Nanobody designs against a bacterial Xre family transcriptional regulator

The target is a bacterial transcriptional regulator of the Xre family: MRTREIRQGQTMREDARSRIARHVRRLRVLRGLSQERLAELADLHRTYVGAVERGERNVSVATVERLATALGVDVSELLRPTQPTT

The starting nanobody, numbered sequentially rather than by an antibody scheme: EVQLVESGGGLVQPGRSLTLSCAASGFTVRNYWMGWYRQAPGKQRELVAAIVLSRTYYADSVKGRFTISRDNAKNSIYLQMNSLRPEDTALYYCAKIRPPGWGSFSESNADYWGQGTQVTVSS

Every structure and outcome here comes from computational prediction, and nothing has been measured in the lab.

The first mutant changes binder Arg30 to Thr in CDR1 and Tyr57 to Val in CDR2. The original residues only graze target Thr69 and Leu41, respectively. It underperforms the starting design in silico, so that design remains the incumbent, the best so far. No reliable pose emerges, and such light contacts do not readily explain the loss.

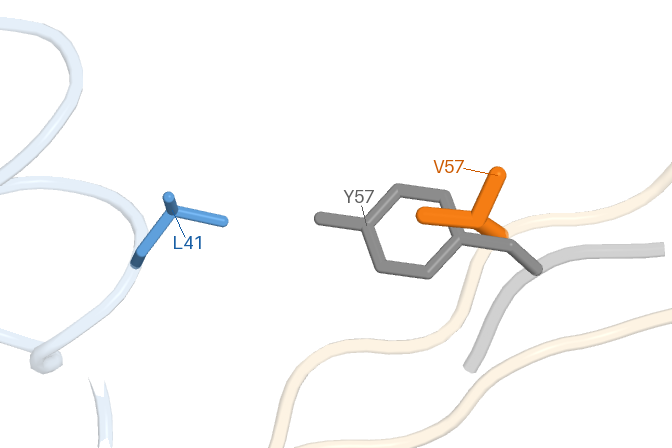
Tyr57 to Val beside target Leu41, with the old side chain gray, the new one orange and the target blue. Only one of the repeated predictions is pictured each time, with dashes for its possible hydrogen bonds; the description keeps to bonds found in a majority of the models.

The second mutant combines Ser54 to His in CDR2 with Pro99 to Thr in CDR3. The serine hydrogen bonds to target Asp43, and the proline rests on target Leu71. Predicted binding is far weaker than the incumbent's, and the pose is uncertain. A histidine ring may not fit where a small hydroxyl meets the carboxylate, though either replacement could be responsible.

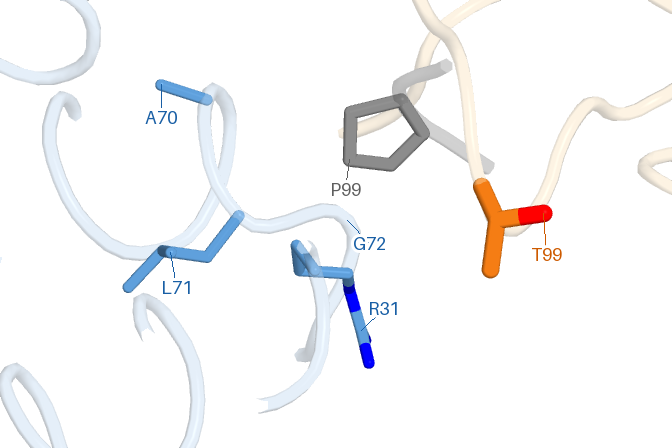
Pro99 to Thr, overlaid on the earlier pose, near target Ala70, Leu71 and Gly72.

Next come Val52 to Pro in CDR2 and Gly101 to Ala in CDR3. Val52 lies against target Thr69, while Gly101 skims target Arg31 and Gly32. This mutant is far inferior by the score and cannot be placed reliably. Proline restricts the backbone and removes an amide hydrogen, which could distort CDR2.

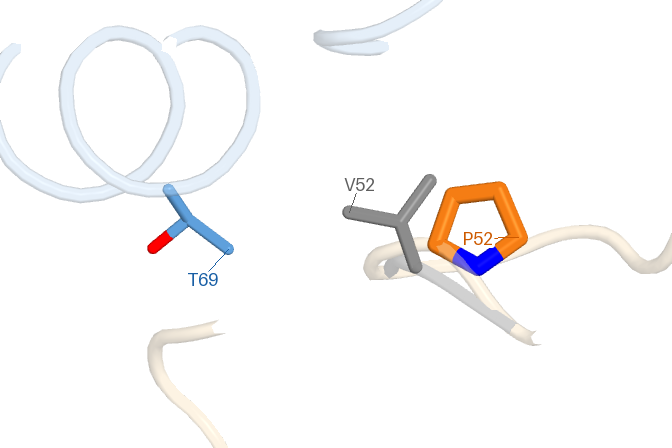
Val52 to Pro, overlaid on the earlier pose, beside target Thr69.

Trp33 to Val and Trp102 to Phe shrink two binder tryptophans. Trp33, in CDR1, covers target Leu41 and hydrogen bonds to the backbone of target Ala70, whereas Trp102, in CDR3, has no consistent contact. The result is a much poorer predicted binder with no dependable pose. The likelier cause is at position 33, since valine offers neither the indole's broad face nor its hydrogen bond donor.

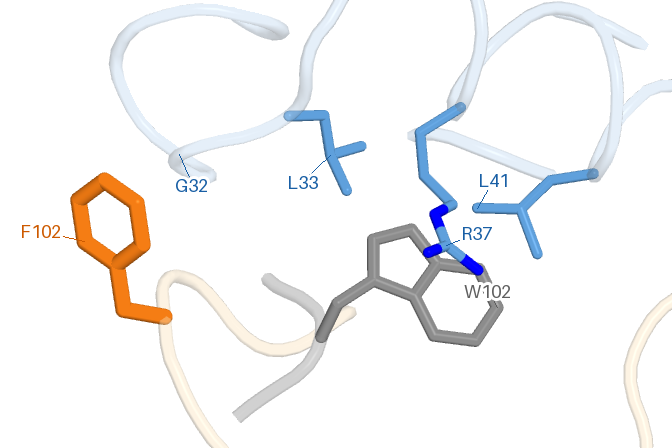
Trp102 to Phe, overlaid on the earlier pose, near target Leu33, Arg37 and Leu41.

Within CDR1, Arg30 to Ser accompanies Tyr32 to Phe. Arg30 brushes target Thr69, and Tyr32 leans on target Gly72 and Val73 while hydrogen bonding to the backbone of target Asp74. The mutant underperforms the incumbent in silico. Its placement is unclear, but losing the tyrosine hydroxyl may cost that bond.

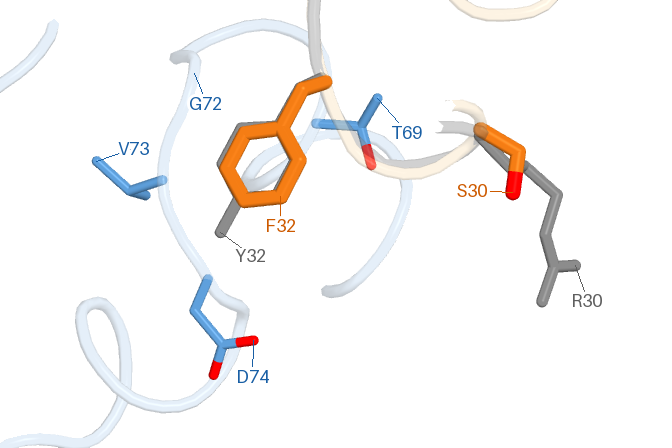
Tyr32 to Phe and Arg30 to Ser with target Thr69, Gly72, Val73 and Asp74.

Val52 to Thr and Leu53 to Asn make CDR2 more polar. Both original residues sit against target Thr69, and the leucine also meets target Ala42 and Arg66. By the score, the pair is far inferior. Lost nonpolar packing is a possible reason, but there is no trustworthy pose and the two effects cannot be separated.

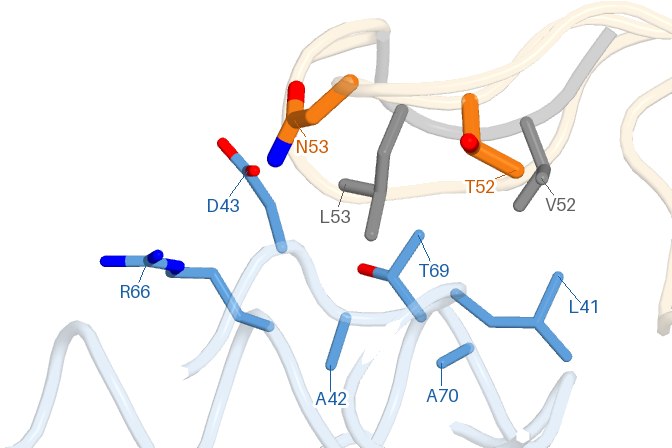
Val52 to Thr and Leu53 to Asn near target Ala42, Arg66 and Thr69.

In CDR3, Pro99 to Leu is paired with Gly101 to Gln. Pro99 contacts target Leu71, and Gly101 just reaches target Arg31 and Gly32. This mutant outperforms the starting design in silico and becomes the incumbent. Leu99 only grazes target Arg31, but Gln101 lies against that arginine and hydrogen bonds to the backbone of target Leu30. Binder Pro100 now meets target Gly72, while binder Trp102 gains a backbone-to-backbone hydrogen bond with target Arg31 and rests on target Leu33. Removing a proline and adding a long amide side chain probably lets the loop settle differently.

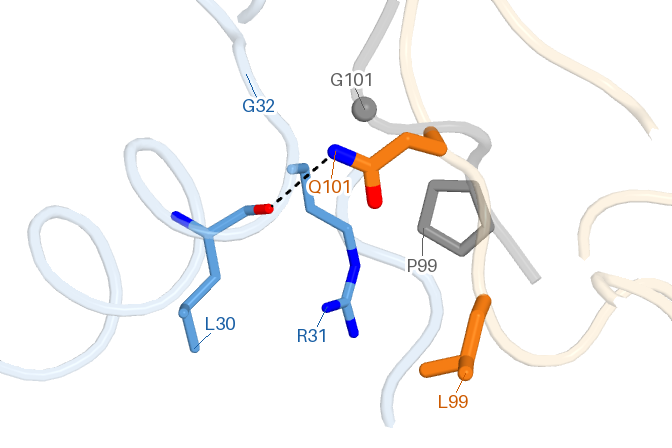
Pro99 to Leu and Gly101 to Gln near target Leu30, Arg31 and Gly32, with the old binder overlaid on the new pose.

On that background, Asn31 to Ser in CDR1 joins Leu53 to Asn. Asn31 lightly touches target Glu65 and Thr69, and Leu53 presses on target Arg66 and Thr69. Predicted binding is stronger, and both replacements carry forward. Ser31 stays marginal, while Asn53 keeps the leucine's packing and adds hydrogen bonds to the target backbone at Leu41 and Arg66. Binder Ser54 and Gln101 gain hydrogen bonds to target Asp43 and Arg31, respectively, and binder Trp102 reaches target Leu41. The new amide plausibly helps by satisfying backbone groups, suggesting that its earlier showing reflected Thr52 or the different CDR3.

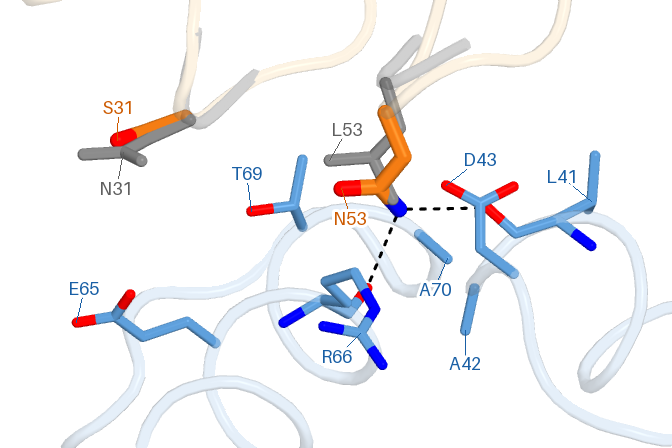
Asn31 to Ser and Leu53 to Asn with target Leu41, Glu65, Arg66 and Thr69.

The next mutant carries Tyr32 to His and Ser54 to Asp. Tyr32 by now only brushes target Thr69, whereas Ser54 bonds to target Asp43 through both backbone and hydroxyl. It is a far poorer predicted binder than the incumbent, with an unresolved pose. Repulsion between the two aspartates is a likely contributor.

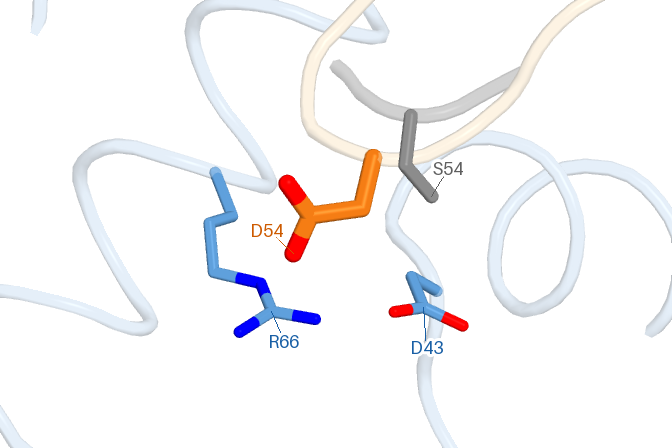
Ser54 to Asp beside target Asp43 and Arg66.

Tyr32 to Ile and Ser54 to Gly alter the same light contact with target Thr69 and the same link to target Asp43. This mutant underperforms heavily in silico and has no reliable placement. Glycine adds neither charge nor bulk, so the missing hydroxyl may be what all the Ser54 replacements have against them.

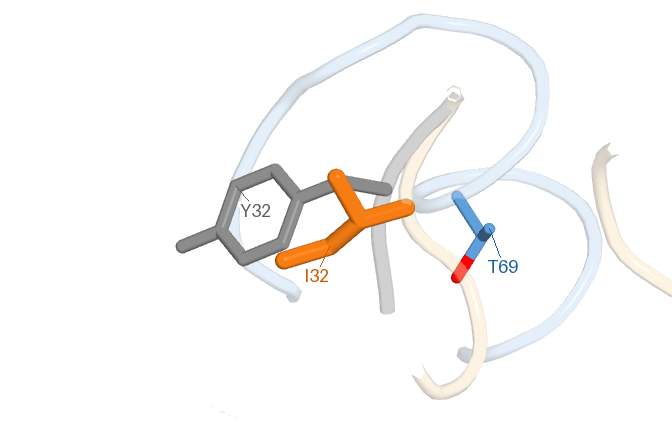
Tyr32 to Ile, overlaid on the earlier pose, beside target Thr69.

Pro100 to Ala and Ser104 to Asn both fall in CDR3. The proline sits against target Arg31 and Gly72, and the serine has no lasting contact. The mutant is superior by the score and takes over as incumbent. Ala100 only skims target Leu30 and Arg31, and Asn104 finds no steady partner. Binder Gln101 gives up its contacts with target Arg31, while binder Leu99 now packs there and bonds to it through its own backbone. A less constrained loop may help, though this exchange of contacts does not clearly explain the gain.

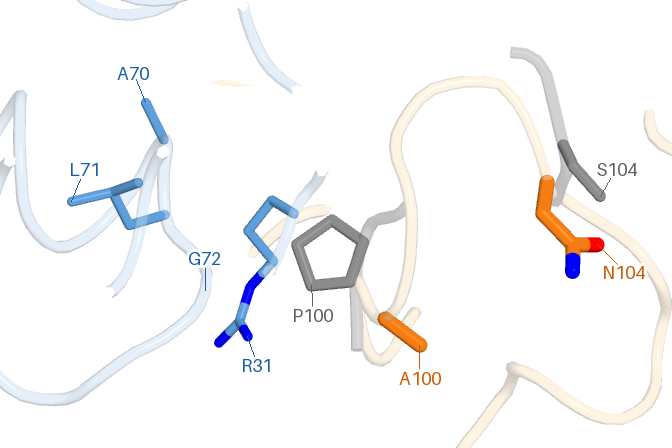
Pro100 to Ala and Ser104 to Asn with target Arg31, Leu71 and Gly72.

Val52 to Tyr and Arg55 to Phe put aromatic rings into CDR2. Val52 touches target Thr69, and Arg55 lies along target Glu40 and Leu41, forming a salt bridge with the glutamate. Predicted binding is much weaker, with no dependable pose. Phenylalanine cannot keep the salt bridge, and tyrosine may crowd the valine's site.

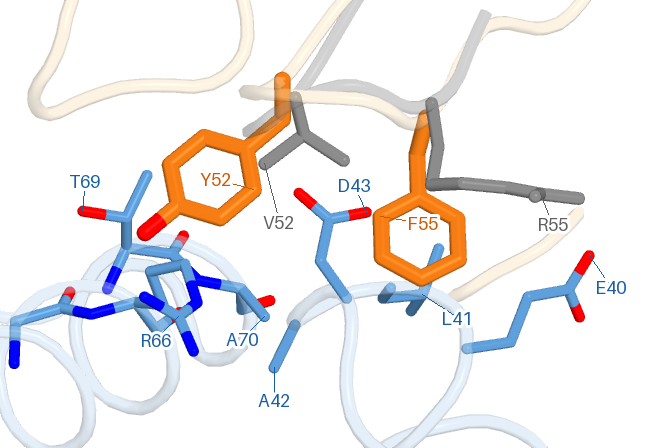
Val52 to Tyr and Arg55 to Phe, overlaid on the earlier pose, near target Glu40, Leu41 and Thr69.

Another mutant couples Val52 to Met, against target Thr69, with Leu99 to Tyr, where the leucine packs and bonds to target Arg31. It proves far inferior to the incumbent by the score. The new contacts are uncertain, but either larger side chain could push its loop out of position.

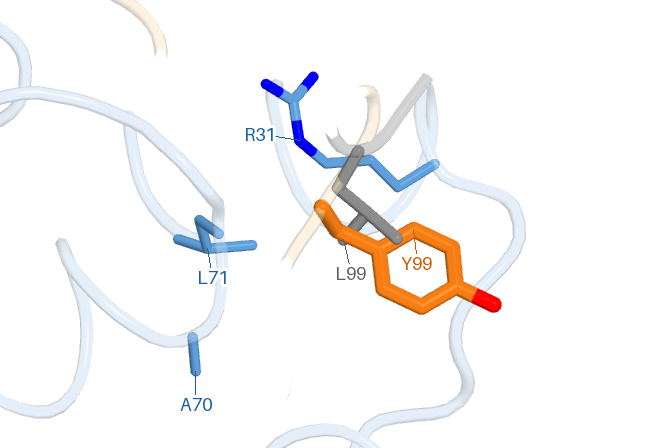
Leu99 to Tyr near target Arg31, Ala70 and Leu71.

Leu99 to Pro and Gln101 to Gly restore two starting residues. Leu99 engages target Arg31, and Gln101 bonds to the backbone of target Leu30. The reversion underperforms by a wide margin in silico. Pro99 keeps the backbone bond to target Arg31 and meets target Gly72, and binder Trp33 gains a bond to the backbone of target Thr69. Gly101, however, merely grazes target Arg31, so the lost glutamine bond may outweigh those gains.

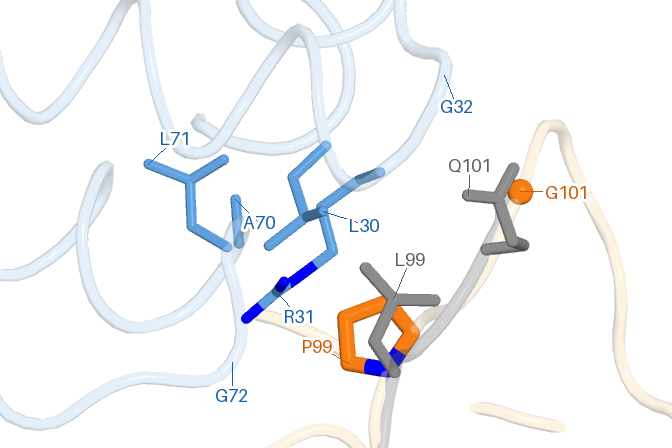
Leu99 to Pro and Gln101 to Gly with target Leu30, Arg31 and Gly72.

Ser31 to Tyr is then tried with Gln101 to Gly. The serine just reaches target Thr69, and the glutamine holds the backbone of target Leu30. This is a poorer predicted binder than the incumbent. Tyr31 gains packing against target Glu65, but Gly101 again lacks the bond, and binder Tyr57 loses its packing against target Leu41. The shared glycine points to a role for the glutamine without isolating it.

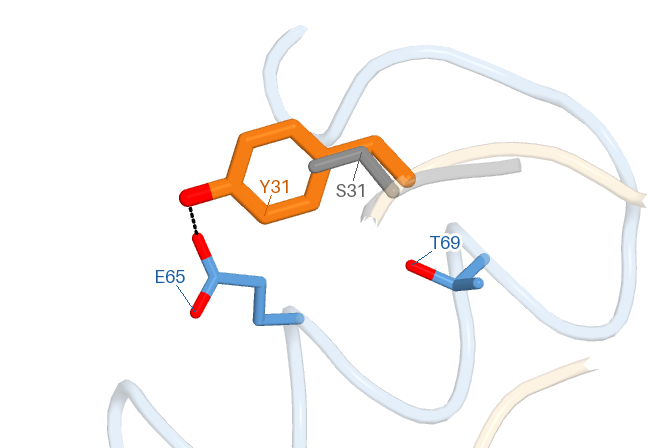
Ser31 to Tyr beside target Glu65 and Thr69.

Asn53 to Glu and Gln101 to Asp exchange amides for acids. Asn53 bonds to the target backbone at Leu41 and Arg66, and Gln101 does so at target Leu30. Predicted binding is far weaker, and no convincing pose results. Carboxylates cannot donate hydrogen bonds to backbone carbonyls, which probably matters at both sites.

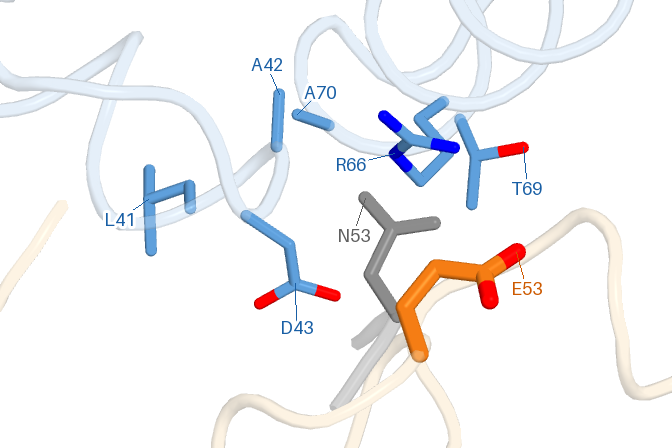
Asn53 to Glu, overlaid on the earlier pose, near target Leu41, Asp43 and Arg66.

The best design overall carries Asn31 to Ser, Leu53 to Asn, Pro99 to Leu, Pro100 to Ala, Gly101 to Gln and Ser104 to Asn. It is a far better predicted binder than the start, with an interface modelled at moderate confidence.

Its sequence: EVQLVESGGGLVQPGRSLTLSCAASGFTVRSYWMGWYRQAPGKQRELVAAIVNSRTYYADSVKGRFTISRDNAKNSIYLQMNSLRPEDTALYYCAKIRLAQWGNFSESNADYWGQGTQVTVSS

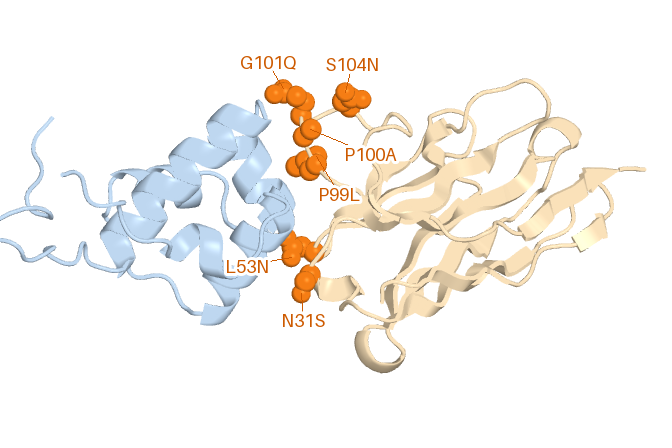
The final complex, with the target pale blue, the binder pale orange and side chains that differ from the start as orange spheres.

Against this target, the predictions favor a binder that hydrogen bonds to exposed backbone while covering target Leu41. In CDR2, they favor a compact Val52 against target Thr69, a neutral amide at Asn53, the small Ser54 hydroxyl for target Asp43 and a positive Arg55 for target Glu40. The binder's aromatic Trp33, Tyr57 and Trp102 gather on target Leu41, with Trp33 also bonding to the backbone of target Ala70. In CDR3, they favor Leu99 and Ala100 over the two prolines, backbone bonds from Leu99 and Trp102 to target Arg31, and a Gln101 amide reaching target Leu30.

Because replacements come in pairs, each preference is an inference. With that caution, the predictions disfavor acids at binder positions 53, 54 and 101, proline, threonine or larger residues at 52, tyrosine at 99 and glycine at 101, along with loss of the Trp33 ring, the Ser54 hydroxyl or the Arg55 charge.